The target is an acyl carrier protein from Planctomycetota.

Target sequence: MQNLNETVLAVVLDVVQDKSPEVEAVRPEQSLVEDLGLGSLDLARIIAKLEMKLSVDPFAELVAVTSIRTPGDLIAAYDKCLSGETSAEEEASEDSPAPRGRSNLASQRELRQKSRGE

Starting binder: HDEKEEAEKLLEELKKEVDRMYERLLKIASSKEEEEKVKKVYEYAMKMIEEAREKRASEEEIYQLAFMIFLIMHLLMIKLKRAKRAQ

Folding the sequences together gives this model.
């Protein structure tokens, strides 16, 4: 059954709604930071919840988490992990989206808050 | 001119926060394996900060770096706390 997409989107929506209760749905292509306004702790919470719900951890190499930009990225990571032994059949295309050139407001607020708030 | 001073200030503040999170993570870590993971994350974070300084990263690049580092360290902290509650 196709529960992975729904599970990921529901967990993301749940965390988004803690900050923005007016949001009714999340789409897989939305940027977690720029479109959904999530900070680093929010994204960490999403991943931790997904690990509990899905009983797998695609981010055992924690640095791999830095490639996650969208709920779709999460879906792909967990799909690969749940499929067991990974094959090359899902070679991603090389067209990466351009890095965001604008400031990351969530990161900016987060760093400023930590330096001021003790 | 101003940008250079602000970038150095941000890198210093980022180092301070990484040190603080590192100390917290070590206190939570309950095995040699967990301590090694904490140390690897710390070394990675400090390496990235030094590389940003050497490249004279802009303020925006430093904020993006901070987000990535905090993401990794927050996730590790949650995982360690969860493992501790299980035992």
């Amino acid at each position: 059954m196709q529960n992975l997409n729904e599970t990921v989107l529901a967990v993301v929506l749940d965390v988004v709604q803690d900050k923005s209760p007016e949001v009714e749905a999340v789409r897989p292509e939305q940027s977690l930071v720029e479109d959904l306004g999530l900070g680093s702790l929010d994204l960490a919470r999403i991943i931790a919840k997904l690990e509990m719900k899905l009983s797998v951890d695609p981010f055992a190499e924690l640095v791999a988490v830095t490639s996650i930009r969208t709920p779709g990225d999460l879906i792909a990571a967990y799909d690969k992990c749940l499929s067991g032994e990974t094959s090359a059949e899902e070679e991603a295309s090389e067209d990466s989206p351009a890095p965001r050139g604008r400031s990351n407001l969530a990161s900016q607020r987060e760093l400023r808050q930590k330096s001021r708030g003790e | 001119h101003d940008e250079k001073e602000e970038a150095e200030k941000l890198l210093e503040e980022l180092k301070k926060e990484v040190d603080r999170m590192y100390e917290r993570l070590l206190k939570i870590a309950s095995s040699k394996e967990e301590e090694e993971k904490v140390k690897k994350v710390y070394e990675y974070a400090m390496k990235m900060i030094e590389e940003a300084r050497e490249k004279r990263a802009s303020e925006e690049e430093i904020y993006q770096l901070a987000f990535m580092i905090f993401l990794i360290m927050h996730l590790l902290m949650i995982k360690l706390k969860r493992a501790k509650r299980a035992q």

All structures and binding effects here were computed, and would need experiments to confirm them.

## Mutant 1: I78G and R82I

In the binder's third helix, Ile78 lay against the target's Ala44, Arg45 and Ala48. Arg82 formed a salt bridge with target Glu51, hydrogen-bonded to the Ala48 backbone and touched Met52. Following I78G and R82I, the binder was predicted to bind far more weakly. It could not be placed reliably on the target. Glycine removes packing and destabilizes helices, while isoleucine cannot make arginine's polar bonds, so either edit could have been responsible.

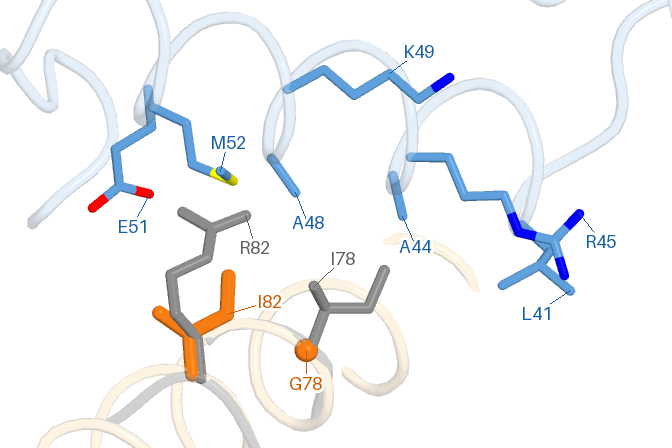
I78G and R82I laid onto the starting pose near target Ala44, Ala48 and Glu51, with old side chains gray, new ones orange and target residues blue. Each close-up shows one of several predicted models, with close polar atoms joined by dashes; the description keeps to bonds found in a majority of the models.

## Mutant 2: F67Q

Phe67, in the third helix, covered the target's Val33, Gly39, Ser40 and Ser107. F67Q yielded a looser binder in the prediction. Glutamine only grazed Val33 and Ser40, suggesting that a flexible polar side chain was a poor substitute for the broad ring.

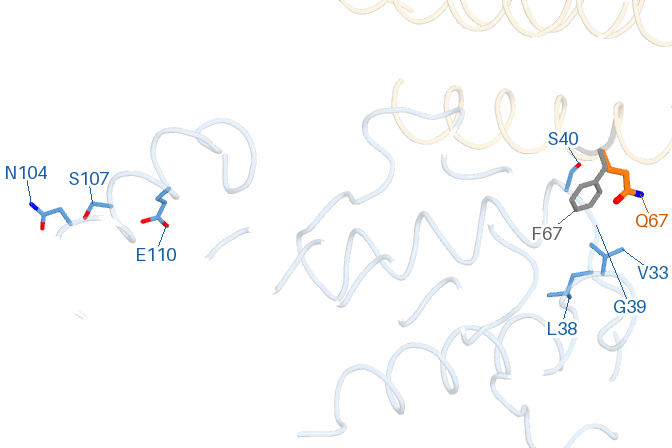
F67Q beside target Val33, Gly39, Ser40 and Ser107.

## Mutant 3: L71P and L75K

These leucines sat a turn apart on the third helix, Leu71 against the target's Leu43, Ala44 and Val65, and Leu75 against its Ile47, Leu62 and Val65. The mutant carrying L71P and L75K was a much weaker predicted binder, with no dependable placement. Proline may have disrupted the helix, and lysine would have brought charge into a hydrophobic patch.

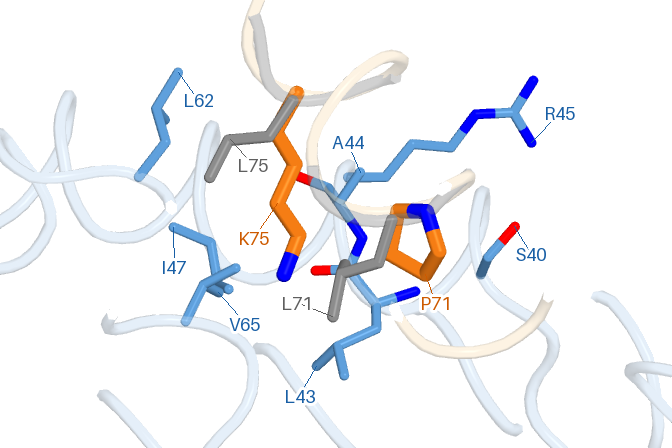
L71P and L75K laid onto the starting pose near target Leu43, Ile47, Leu62 and Val65.

## Mutant 4: E60Y and R82N

Glu60, early in the third helix, touched the target's Gly101 and hydrogen-bonded to the backbone of its Arg102 and Ser103. Arg82 held target Glu51 and Ala48. E60Y with R82N left the binder weaker in the model. The pose shifted, Tyr60 found no lasting partner and Asn82 just brushed Ala48 and Met52. Losing polar anchors at both ends of the helix probably loosened it.

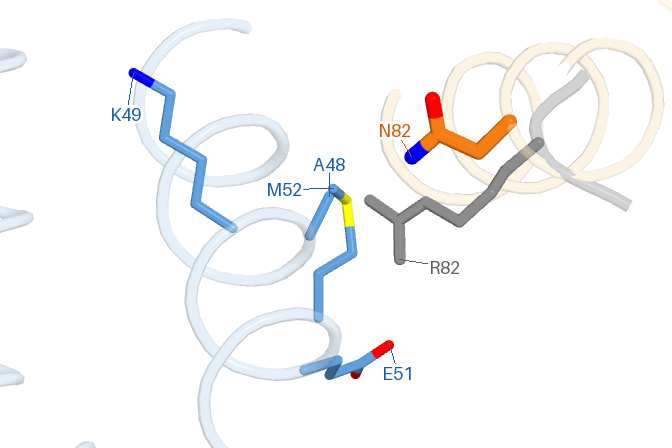
R82N beside target Ala48, Glu51 and Met52.

## Mutant 5: L71Y and L76I

The binder's Leu71 met target Leu43, Ala44 and Val65, while its Leu76 rested on target Leu62. The model estimated that L71Y with L76I sharply diminished binding. No trustworthy complex emerged. Tyrosine may have been too bulky, and isoleucine, branched near the backbone, may have fitted poorly, but their effects were not separated.

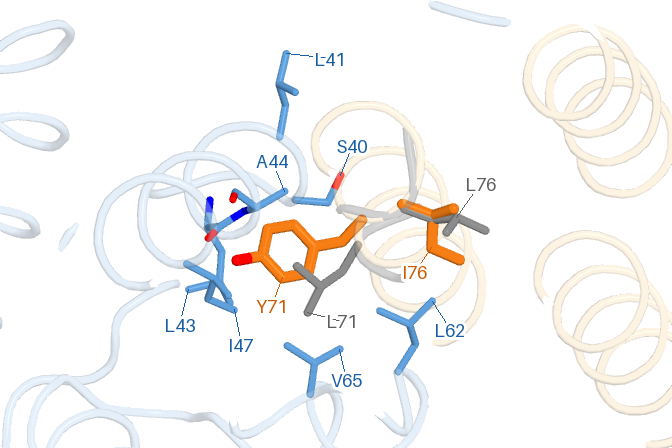
L71Y and L76I laid onto the starting pose near target Leu43, Ala44, Leu62 and Val65.

## Mutant 6: R82A

This edit alone trimmed the binder arginine that reached target Glu51, Ala48 and Met52. After R82A, the predicted affinity was far lower, and the binder's position was uncertain. Arg82 therefore appeared important in its own right, probably through its salt bridge and backbone hydrogen bond. Asparagine had also lost those bonds, and the contacts did not explain its milder result in mutant 4.

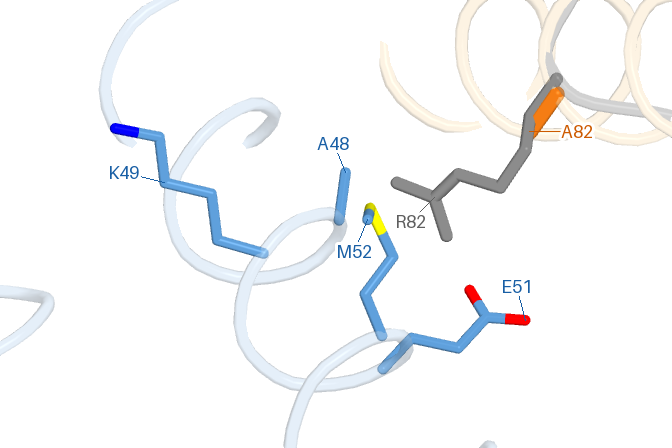
R82A laid onto the starting pose near target Ala48, Glu51 and Met52.

## Mutant 7: E13K and E17D

In the binder's first helix, Glu13 touched target Ser115 and Glu17 touched target Lys114. Following E13K and E17D, modelled binding was weaker. Lys13 contacted Leu111 instead and hydrogen-bonded to its backbone, while Asp17 stayed with Lys114. These contacts offered no clear cause, although added positive charge may have been unwelcome near the target's basic tail.

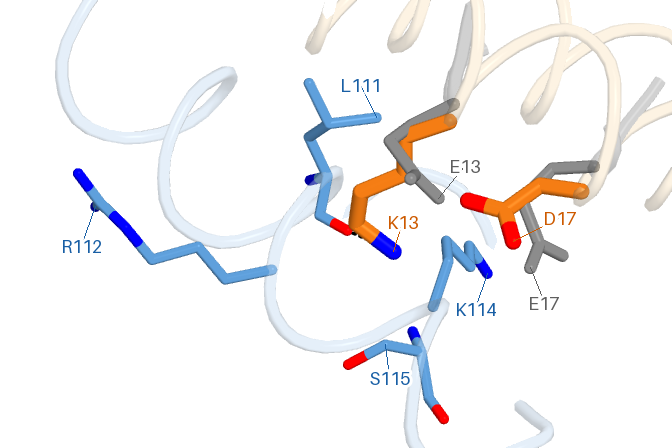
E13K and E17D beside target Leu111, Lys114 and Ser115.

## Mutant 8: E60K and F70L

The binder's Glu60 bonded to the backbone of target Arg102 and Ser103, and Phe70, in the same helix, lay against target Glu110, Leu111 and Lys114. E60K with F70L gave a looser predicted binder. The pose moved, Lys60 had no stable contact and Leu70 only skimmed Ser40. The binder's second helix also lost touch with target Leu62 and Val63. As with tyrosine, losing Glu60's hydrogen bonds was a plausible but unisolated cause.

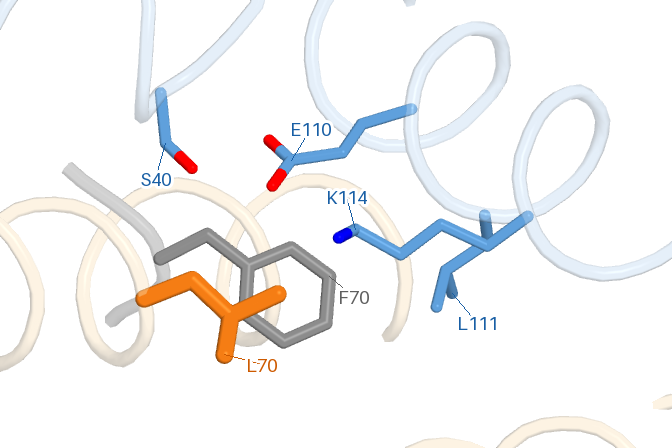
F70L with target Ser40, Glu110, Leu111 and Lys114.

## Mutant 9: E17Y and F67M

The binder's Glu17 touched target Lys114, and its Phe67 spanned target Val33, Gly39, Ser40 and Ser107. With E17Y and F67M, the mutant was expected to be a far weaker binder. Its placement was unresolved. Methionine, like glutamine, lacks the flat ring that seemed to suit this surface, though removing an acid near Lys114 may have contributed.

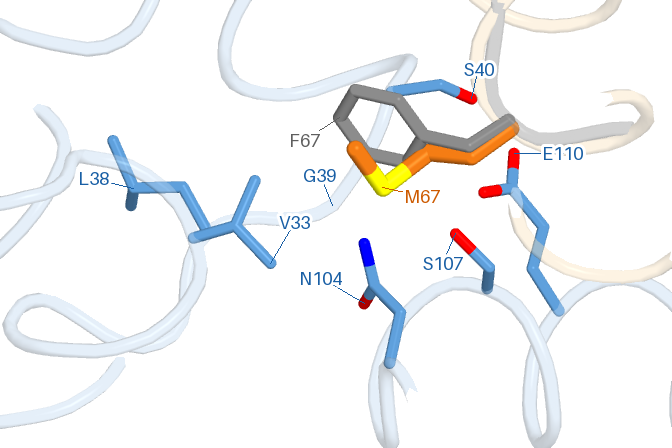
F67M laid onto the starting pose near target Val33, Gly39, Ser40 and Ser107.

## Mutant 10: M68T and L71S

In the third helix, Met68 touched target Thr66, and Leu71 sat against target Leu43, Ala44 and Val65. M68T with L71S left the binder much weaker by prediction, without a credible pose. Both new residues favor helices less than those they replaced, and serine may have put an unpaired hydroxyl against a nonpolar surface.

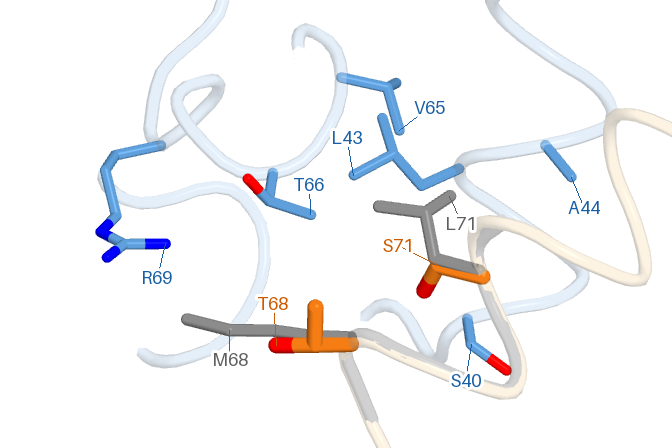
M68T and L71S laid onto the starting pose near target Leu43, Ala44, Val65 and Thr66.

## Mutant 11: E13Q and L75H

The binder's Glu13 touched target Ser115, while its Leu75 nestled among target Ile47, Leu62 and Val65. The model estimated that E13Q with L75H greatly reduced binding, and it settled on no reliable arrangement. A polar ring in the hydrophobic patch seemed the likelier cause, although the edits were tested together.

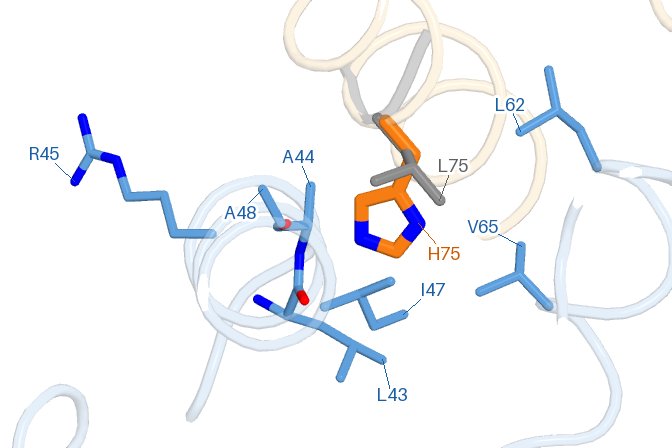
L75H laid onto the starting pose near target Ile47, Leu62 and Val65.

## Mutant 12: L75R

Here only the binder's Leu75 changed, again facing target Ile47, Leu62 and Val65. After L75R, computed affinity was much lower, and no convincing complex formed. Together with the lysine and histidine mutants, this suggested that the patch needed a nonpolar partner, since burying a polar group costs it favorable contacts with water.

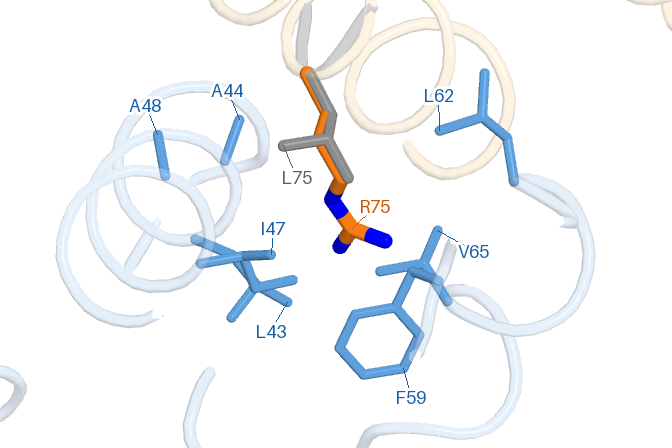
L75R laid onto the starting pose near target Ile47, Leu62 and Val65.

## Mutant 13: M68D

The binder's Met68 had target Thr66 as its partner. Following M68D, the binder was predicted to bind more strongly. Asp68 kept that contact and added a salt bridge to target Arg102, which the binder's Gln64 now also touched. The charge pairing probably explained the gain, despite a lost contact between binder Lys37 and target Leu62. M68D was carried forward, making this the best design so far.

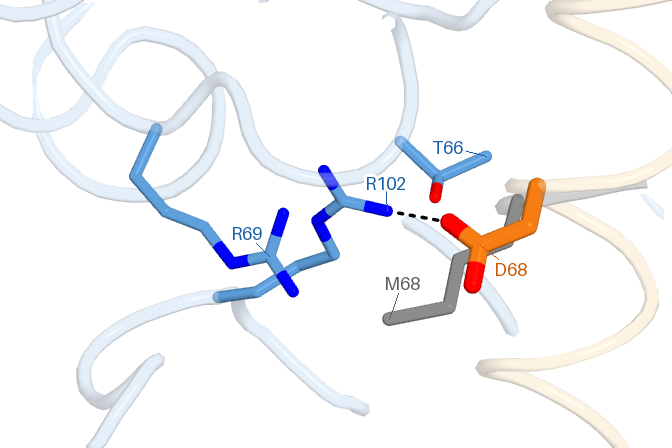
M68D beside target Thr66, Arg69 and Arg102.

## Mutant 14: L71A and K79R

In the M68D design, Leu71 touched target Leu43, Ala44 and Val65. Lys79, two turns along, formed salt bridges with target Glu51 and Asp57 and touched Leu62. L71A with K79R yielded a tighter predicted binder than the best design so far, and both edits were kept.

Arg79 retained the salt bridges and added a hydrogen bond to the target's Phe59 backbone, a use suited to its broad guanidinium group. Ala71 rested on target Ser40, Phe67 reached target Leu43, and Asp68 gained a salt bridge with target Arg69. Unlike proline, tyrosine or serine, alanine is both small and helix-friendly, and it may have let the helix settle differently. Neither edit could be credited alone.

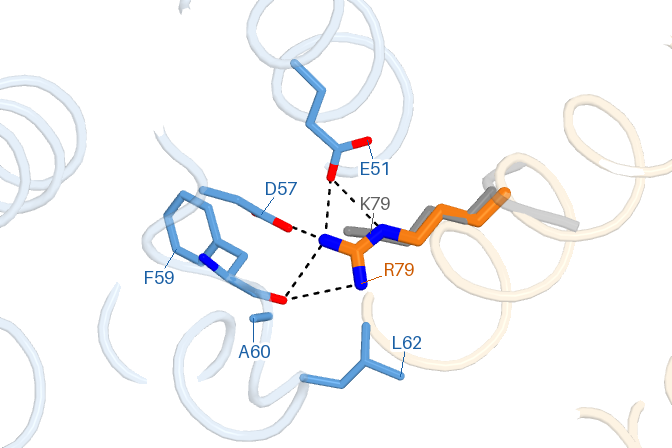
K79R beside target Glu51, Asp57 and Phe59.

## Mutant 15: F70I

In the best design so far, Phe70 leaned on target Leu111 and Lys114. The F70I variant was a far weaker binder in the model, with no well-defined pose. The lost ring contacts may have mattered, as may isoleucine's branching near the helix backbone.

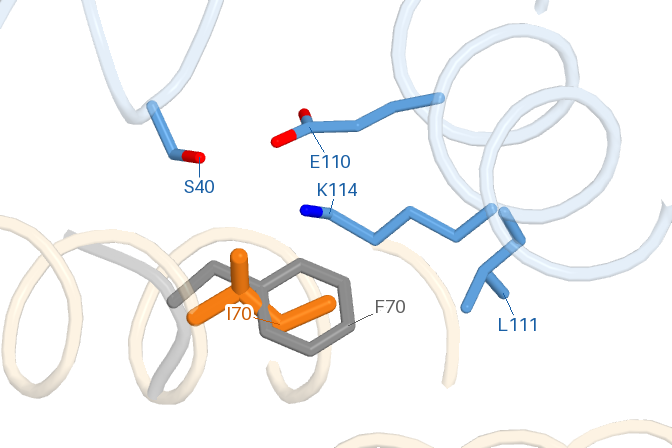
F70I laid onto the earlier design's pose near target Leu111 and Lys114.

## Mutant 16: F70L and H74F

The binder's Phe70 again started against target Leu111 and Lys114, while His74, a turn further on, touched target Ser40 and Leu41. F70L with H74F left the binder stronger by prediction, and this became the best design so far.

Phe74 kept histidine's partners, and its nonpolar ring probably suited Leu41 better. The binder's Phe67 gained a backbone hydrogen bond to target Ser40. Leu70 made only slight contact with Ser40, so the ring at 70 was evidently dispensable here, and isoleucine's branching became the likelier problem in mutant 15. F70L had also appeared in the weaker mutant 8, which pointed toward H74F as the source of the gain without isolating it.

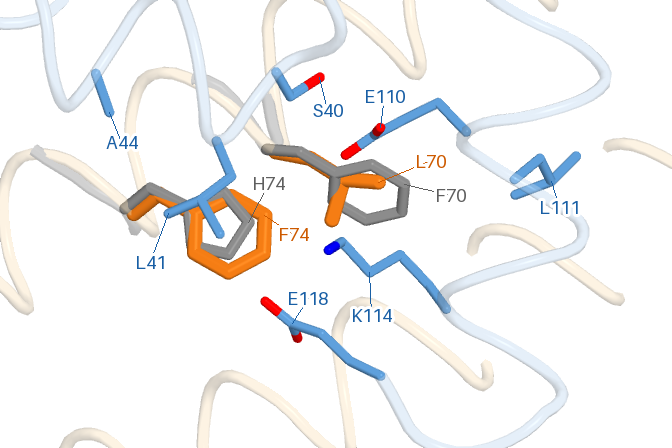
F70L and H74F with target Ser40, Leu41, Leu111 and Lys114.

## Mutant 17: I78V and R79G

The binder's Ile78 lay on target Ala44, Arg45 and Ala48, and its Arg79 held target Glu51, Asp57 and the Phe59 backbone. The model estimated that I78V with R79G severely diminished binding, leaving the pose undetermined. Glycine removed the polar anchor and may have weakened the helix, while valine offered less packing surface. Neither edit was kept.

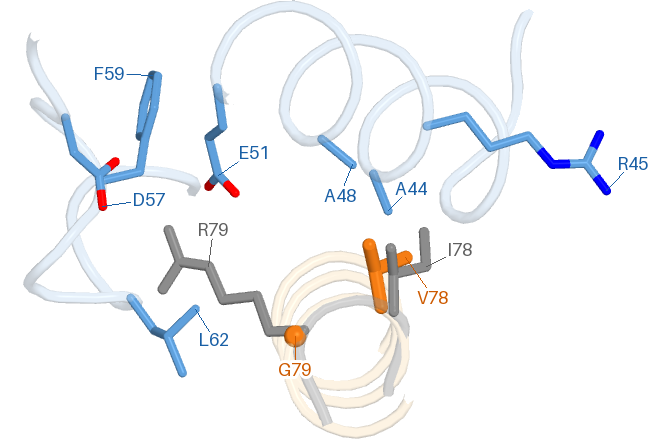
I78V and R79G laid onto the earlier design's pose near target Ala44, Ala48, Glu51 and Asp57.

## The final design and the target's preferences

Mutant 16 was the best overall. It combined M68D, F70L, L71A, H74F and K79R, and was predicted to bind far better than the starting design, with a confidently modelled interface.

Final binder: HDEKEEAEKLLEELKKEVDRMYERLLKIASSKEEEEKVKKVYEYAMKMIEEAREKRASEEEIYQLAFDILAIMFLLMIRLKRAKRAQ

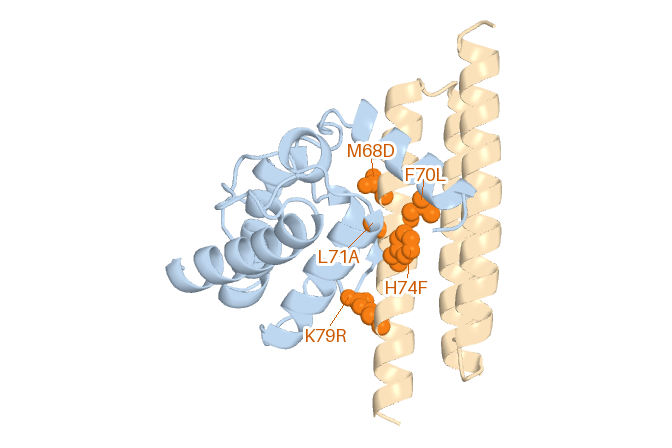
The final complex, with the target pale blue, the binder pale orange and side chains that differ from the start as orange spheres.

The predictions favored a third helix with a nonpolar middle and charged anchors on either side. They favored aromatic rings at binder position 67, over target Val33, Gly39, Ser40 and Leu43, and at 74, beside target Leu41. Leucine suited 75, facing target Ile47 and Leu62, with Ile72, Leu76 and Ile78 extending the hydrophobic contact. Alanine at 71 and leucine at 70 worked alongside their partner edits.

For the anchors, the predictions favored an acid at binder position 68 near target Arg69, and arginines at 79 and 82, reaching the target's Glu51 and Asp57 and nearby backbone. They disfavored polar or charged residues at 75, losing the ring at 67, shortening Arg82 and placing isoleucine at 70. Glycine or proline in this helix, tyrosine or serine at 71, and replacing Glu60 also accompanied weaker predicted binding, though only in paired edits.